Side-chain changes in an antibody Fv modelled against archaeal Gar1

The surface covered by the antibody was a patch of β-strands and adjoining loops on Gar1, an H/ACA RNA-protein complex protein from a Candidatus Bathyarchaeota archaeon. It mixed aromatic and aliphatic side chains with acidic and basic ones. All structures and outcomes described here came from computational prediction, and no binding was measured in an experiment.

The target sequence, which may represent a single domain of the protein, was: MRRIGRVLHMSPSEKAVIKTSRPLRIGENVFDENKKFVGKVFDVFGPVRTPYVEVDVKNRRASDLIGKMLYQLPSKRKKRSKKRK

The starting Fv, with its heavy (VH) and light (VL) variable domains, was: VH: DVQLQESGPSLVKPSQTLSLTCSVTGDSFRRRAWSWIRKFPGNRLEYMGYVSSNGKTSYNPSLKSRISITRDTSKNQYYLDLNSVTTEDTATYYCANNRLDYWGQGTLVTVSA VL: DIVLTQSPATLSVTPGNSVSLSCRASQSILEFLHWYQQKSHESPRLLIKFASTLESGIPSRFSGSGSGTDFTLSINSVETEDFGMYFCQQSFSNPRTFGGGTKLEIK

The predicted pose of the binder on its target:
């Protein structure tokens, strides 16, 4: 698992907000330290290098996550099968 | 690129329901959240609430008992209903996207006895 | 509710001079502070998002700074089209709130 950032606060739309320098895309799955699903990236905004990320939290309150580290798992996206060399 | 336009009556009597429509063009309406804001005489702005893509709402607690924000995805419209109005609800009403970077032109609603 | 206090209430300036507008929050809002301009008979226009990020299409003479509770909007070399109302707005917690505004007027 790859650390993405600690939850800073709950937004006005009741989403968990983190600040991160990791690349994240809307809809990407987010996990807690126990590898349990937390929710999906809802929005990415703010500074280009260190954006804020809203996570739409499932089955628990975003306020209960304040101070907790969130994680990204390796993507299952298609891999290039060709060798360049 | 988004355009928003408020429509509805410009005059409402006290105790009635203020009802406004926001028509949205130029964006994916169903996938976004949409807001209502009002500006009172004297330049005080108040965020009223939003409706999300899944129909969930969030309201300013000061309005919670009187406000309803709803949407109709087939028409690319969302609506404000404010019940039991008083003269203190006289304001210019704006629709906007959730980030408040696109605003409608605003519509003045006067509540007059 | 988080109260945003803007000062001064009115700021008179000669075009070409630079000005700074203050917004102070009643508690820390991190960088979740945005600046809007509203001219007579127009809708609010987003200038600065997240304390310091210039919105696309906004002239570079506008800049923002601050974090926590104290925020500043700066206008370098004010132009005649800059006169009007300026509002700060926080998106840290519900309800979102606006400051009372600063009127920028010609001296």

Residues were numbered sequentially along each chain, without an antibody numbering scheme. Antibody residues are marked heavy or light, and all others belong to the target. Each mutant was compared with the parent sequence, meaning the best design up to that point.

The first change was light Phe32Tyr, in CDR-L1, where the phenylalanine lay against His9, Val17, Phe45 and Tyr52 of the target. The mutant was a far poorer predicted binder and was discarded. It could not be placed on the target with confidence, so its contacts were unknown. Tyrosine differs only by a hydroxyl group, which suggested that this largely nonpolar site had little room for an extra polar atom at the tip of the ring.

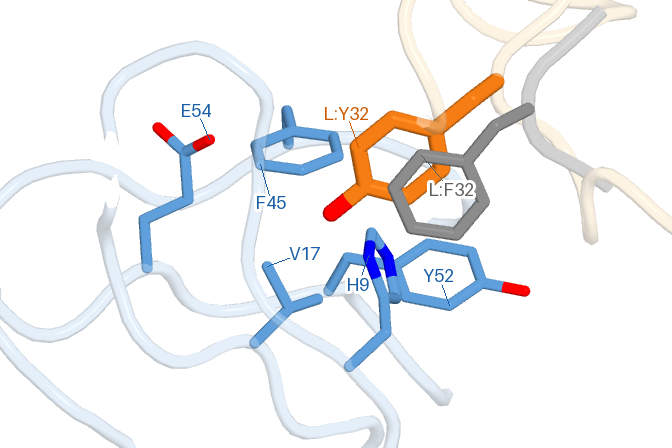
Light Phe32Tyr with target His9, Val17, Phe45, Tyr52 and Glu54, showing the old side chain in gray, the new one in orange and the target residues in blue. These views use one predicted model apiece and draw its polar contacts as dashes; a bond that most other predictions lack is treated as absent in the text.

Heavy Ser53Pro altered a CDR-H2 serine that had no consistent contact with Gar1. The ranking hardly moved, and the parent sequence was retained. Proline made no lasting contact either, and the loop apparently accepted its more rigid backbone without benefit.

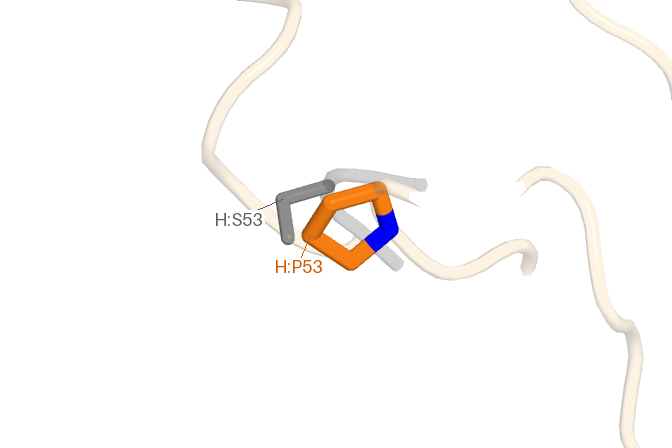
Heavy Ser53Pro, with no target residue near enough to be drawn.

In the same CDR, heavy Tyr50Arg replaced a ring that rested on target Ser13. This mutant ranked worse and was set aside. No reliable binding arrangement emerged for it. A flexible, charged arginine was probably a poor substitute for the flat surface that tyrosine offered to the Ser13 loop.

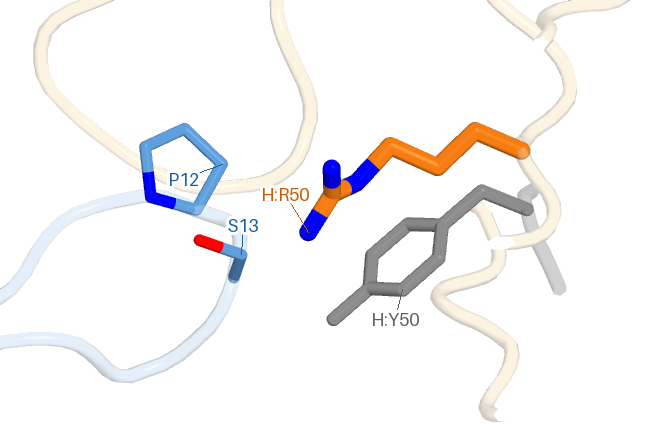
Heavy Tyr50Arg beside target Pro12 and Ser13.

Heavy Arg99, in CDR-H3, formed a salt bridge with target Asp43 and lay against Phe45. With the change Arg99Leu, the design scored far below the parent sequence, which therefore stood. The position of the mutant on Gar1 was too uncertain for contacts to be assigned. Leucine could in principle pack against a phenylalanine but could not pair with an aspartate, so the loss of the positive charge and its reach was the likely cause.

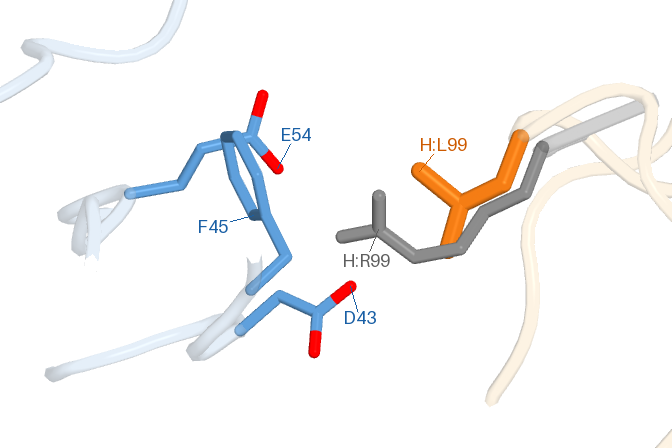
Heavy Arg99Leu with target Asp43, Phe45 and Glu54.

Heavy Ala33Ile enlarged a CDR-H1 residue that had no regular partner on the target. The modelled interaction became stronger, and this mutant became the parent sequence. The isoleucine packed against target Phe42, suggesting that a longer hydrophobic side chain had bridged a gap that alanine left open. Heavy Lys56 also came close to target Lys15, a pairing of like charges that did not cancel the gain.

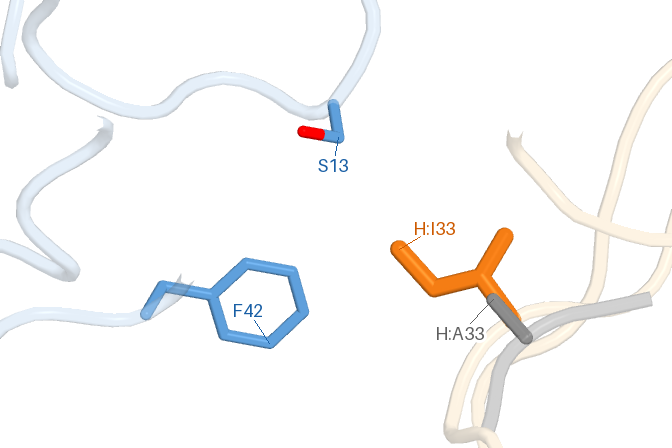
Heavy Ala33Ile with target Ser13 and Phe42.

Light Phe50Asn removed a CDR-L2 ring that covered target Phe45 and Gly46. The mutant ranked about level with the parent sequence and was not adopted. Asparagine still met Phe45 but no longer Gly46, and heavy Lys56 was no longer close to target Lys15. Either the ring contributed little, or its loss was offset by reduced repulsion between the lysines.

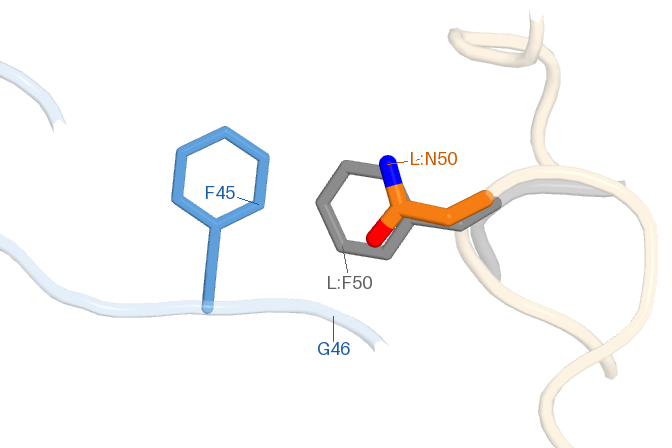
Light Phe50Asn with target Phe45 and Gly46.

In CDR-L3, light Asn94 sat against target Pro12. The change Asn94Ile left predicted binding essentially as it was, and the parent sequence was kept. Isoleucine packed on the same proline, so a bulky hydrophobic group seemed to gain nothing over the amide.

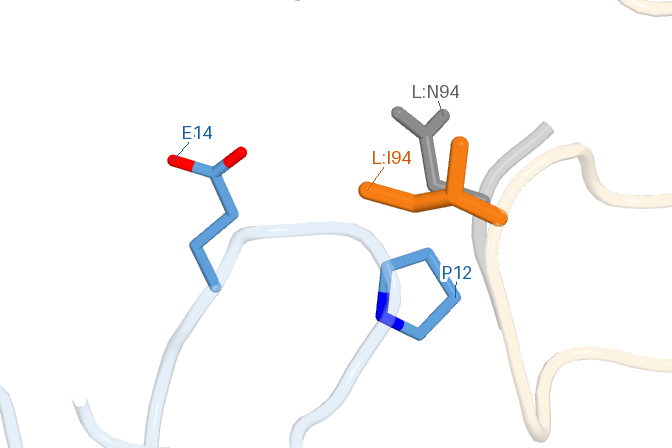
Light Asn94Ile with target Pro12 and Glu14.

Light Phe92Tyr added a hydroxyl to another CDR-L3 residue, one that both packed against target His9 and held it through a backbone hydrogen bond. This mutant scored about the same as the parent sequence and was not carried forward. Both interactions with His9 persisted. In contrast to light position 32, this site appeared to have room for the hydroxyl, perhaps because it pointed towards solvent.

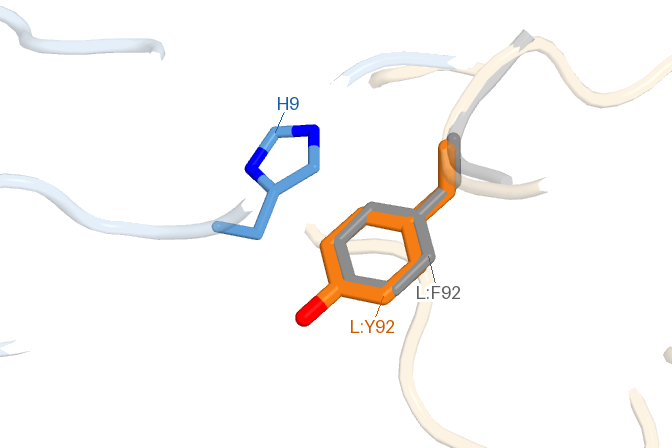
Light Phe92Tyr with target His9.

Light Phe92Asp exchanged the same ring, the packing and hydrogen-bonding partner of His9, for a short acid. The result was a poorer predicted binder, and it was dropped. Aspartate only grazed target His9 and Met10, and the hydrogen bond was no longer seen. The aromatic ring may have helped to hold this part of the loop against the histidine.

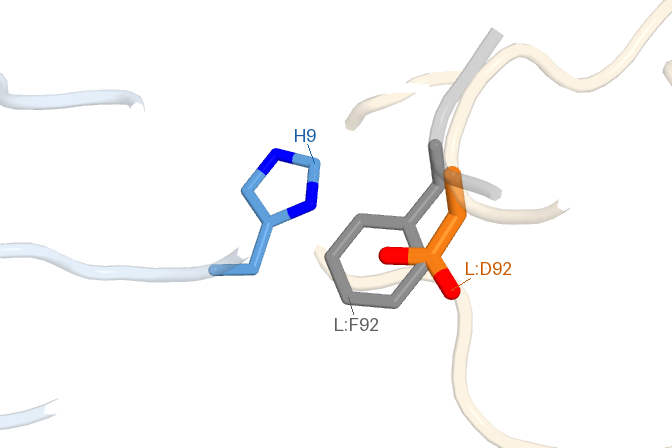
Light Phe92Asp with target His9.

Light Phe32Arg placed a long, basic side chain where phenylalanine had contacted target His9, Val17, Phe45 and Tyr52. The modelled interaction weakened, and the phenylalanine was kept. Arginine still lay against His9 and Phe45 and formed a salt bridge with target Glu54, but it lost Val17 and Tyr52. Heavy Lys56 also moved away from target Lys15. The new ion pair apparently did not repay the lost packing, and together with the tyrosine mutant this pointed to a site suited to a wholly nonpolar ring.

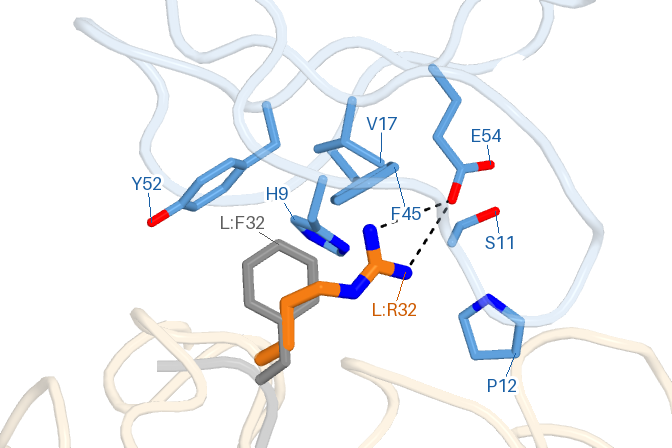
Light Phe32Arg with target His9, Ser11, Pro12, Val17, Phe45, Tyr52 and Glu54.

Light Asn94Ala shortened the residue that met target Pro12 to a methyl group. The mutant ranked higher and replaced the parent sequence. Alanine maintained the contact with Pro12, while heavy Arg31, in CDR-H1, gained hydrogen bonds to the backbone of target Val41 and Phe42. Since isoleucine had brought no gain here, small size seemed to matter more than hydrophobicity, possibly by letting the whole Fv settle slightly differently.

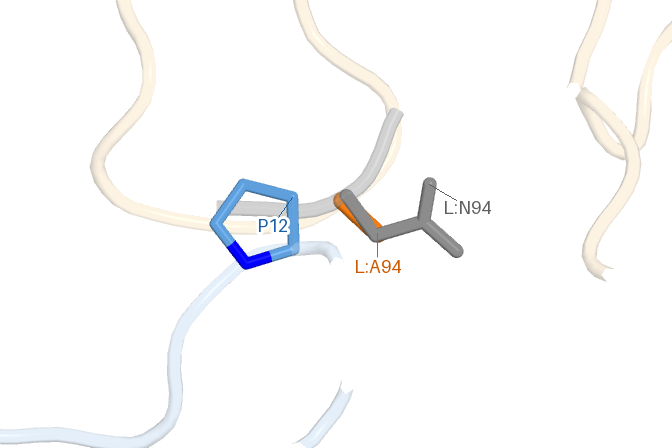
Light Asn94Ala with target Pro12.

Light Thr53, in CDR-L2, had no persistent contact with Gar1. The change Thr53Leu gave a better predicted binder and was carried forward. Leucine packed against target Gly46 and Pro47, a loop whose exposed backbone and proline ring plausibly suited a longer aliphatic side chain. Heavy Arg31 meanwhile lost its packing and its hydrogen bond with target Phe42, which suggested that those interactions were dispensable.

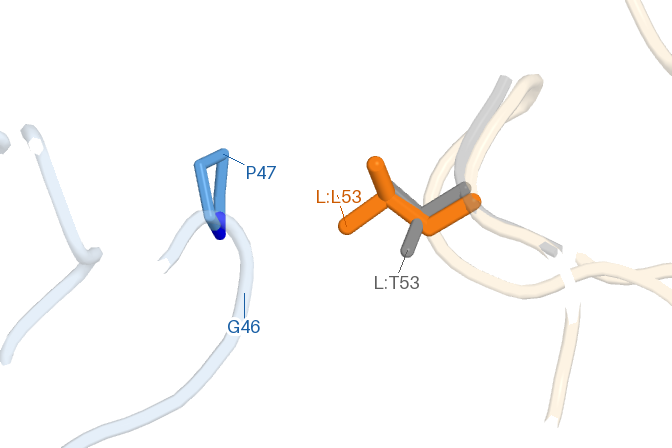
Light Thr53Leu with target Gly46 and Pro47.

Light Phe50Asn was then made again, in a parent sequence that now carried light Ala94 and Leu53. The phenylalanine still lay over target Phe45 and Gly46. The mutant scored above its parent and took its place. Asparagine made only marginal contact with target Phe45, Gly46 and Tyr52. Light Phe32 regained packing against Phe45, and light Glu31 stopped packing against Tyr52. With Leu53 covering the neighbouring loop, the ring at light position 50 may have become redundant or crowded, although the role of Leu53 was not separated from that of Ala94. The same change had thus been neutral in one background and favorable in another.

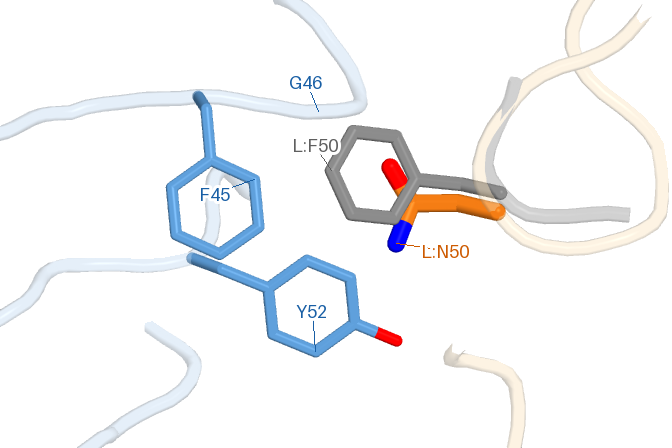
Light Phe50Asn with target Phe45, Gly46 and Tyr52.

Heavy Asp101Ala removed an acid from CDR-H3 that had no stable contact with the target. There was no appreciable shift in rank, and the aspartate stayed. Alanine did not engage Gar1 either, consistent with a position outside the interface.

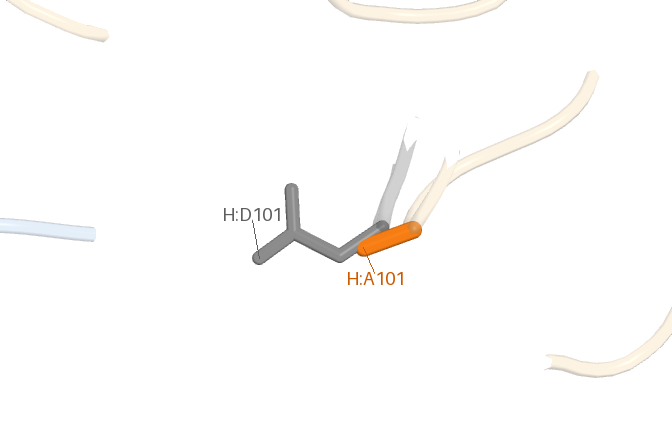
Heavy Asp101Ala, for which no target residue lay close enough to be shown.

Heavy Arg31Pro replaced an arginine that by this stage only brushed target Phe42. The modelled interaction was about as strong as before, and the parent sequence was unchanged. Proline had no regular contact with Gar1, which supported the view that the arginine was contributing little.

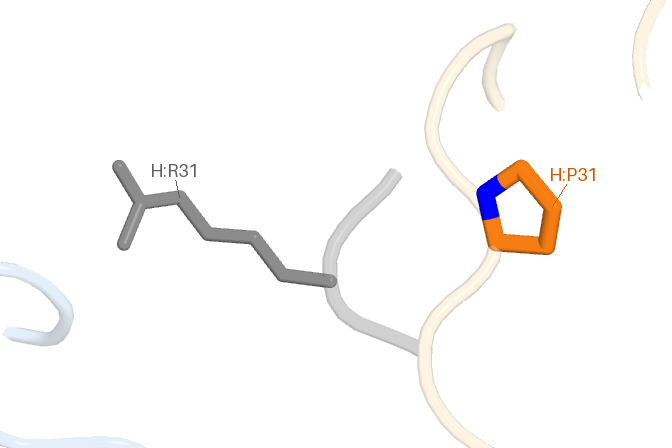
Heavy Arg31Pro, with the old binder laid onto the new pose and no target residue near enough to be drawn.

Light Phe92Val put a small, branched side chain in place of the ring that packed on target His9 alongside the backbone hydrogen bond. The mutant ranked far lower and was rejected. Valine nevertheless kept both interactions with His9, and light Glu31 and Asn50 gained packing against target Tyr52, so the contacts did not explain the drop. Across this position, tyrosine had been tolerated while aspartate and valine had not, which implied a preference for a broad aromatic face.

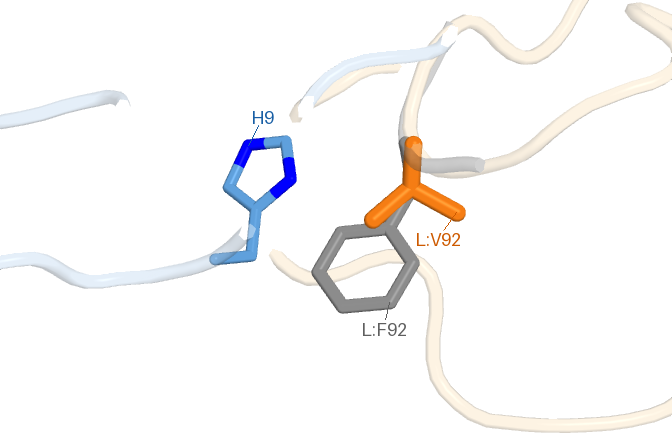
Light Phe92Val with target His9.

The best design overall carried heavy Ala33Ile together with light Phe50Asn, Thr53Leu and Asn94Ala. It was a far better predicted binder than the starting Fv, and its interface was modelled with confidence.

Its sequence was: VH: DVQLQESGPSLVKPSQTLSLTCSVTGDSFRRRIWSWIRKFPGNRLEYMGYVSSNGKTSYNPSLKSRISITRDTSKNQYYLDLNSVTTEDTATYYCANNRLDYWGQGTLVTVSA VL: DIVLTQSPATLSVTPGNSVSLSCRASQSILEFLHWYQQKSHESPRLLIKNASLLESGIPSRFSGSGSGTDFTLSINSVETEDFGMYFCQQSFSAPRTFGGGTKLEIK

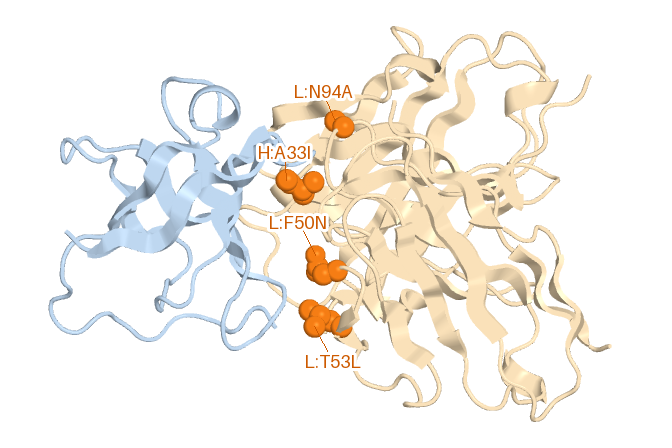
The whole final complex, with the target in pale blue, the binder in pale orange and the side chains that differ from the start as orange spheres.

Taken together, the predictions favored an interface built on aromatic packing and a well-placed positive charge. They called for phenylalanine at light 32, against target His9, Val17, Phe45 and Tyr52, and for phenylalanine or tyrosine at light 92, against His9. They also favored tyrosine at heavy 50, on Ser13, and arginine at heavy 99, which in the final model paired with both Asp43 and Glu54 while lying against Phe45. Light Glu31 formed a salt bridge with target Lys19 and a hydrogen bond with Tyr52, heavy Lys56 paired with Glu14 despite the nearby Lys15, and light Arg96 rested on Pro12, but these antibody positions were never varied.

Around this core, predicted binding benefited from aliphatic side chains long enough to reach uncovered nonpolar surface, namely isoleucine at heavy 33 for Phe42 and leucine at light 53 for Gly46 and Pro47. Smaller residues were preferred at light 94, where alanine sufficed against Pro12, and at light 50, where asparagine helped once the other changes were present. The changes made at heavy 31, 53 and 101 mattered little. The predictions argued against adding a hydroxyl or a charge at light 32, giving up the ring at light 92 or heavy 50, and removing the charge at heavy 99.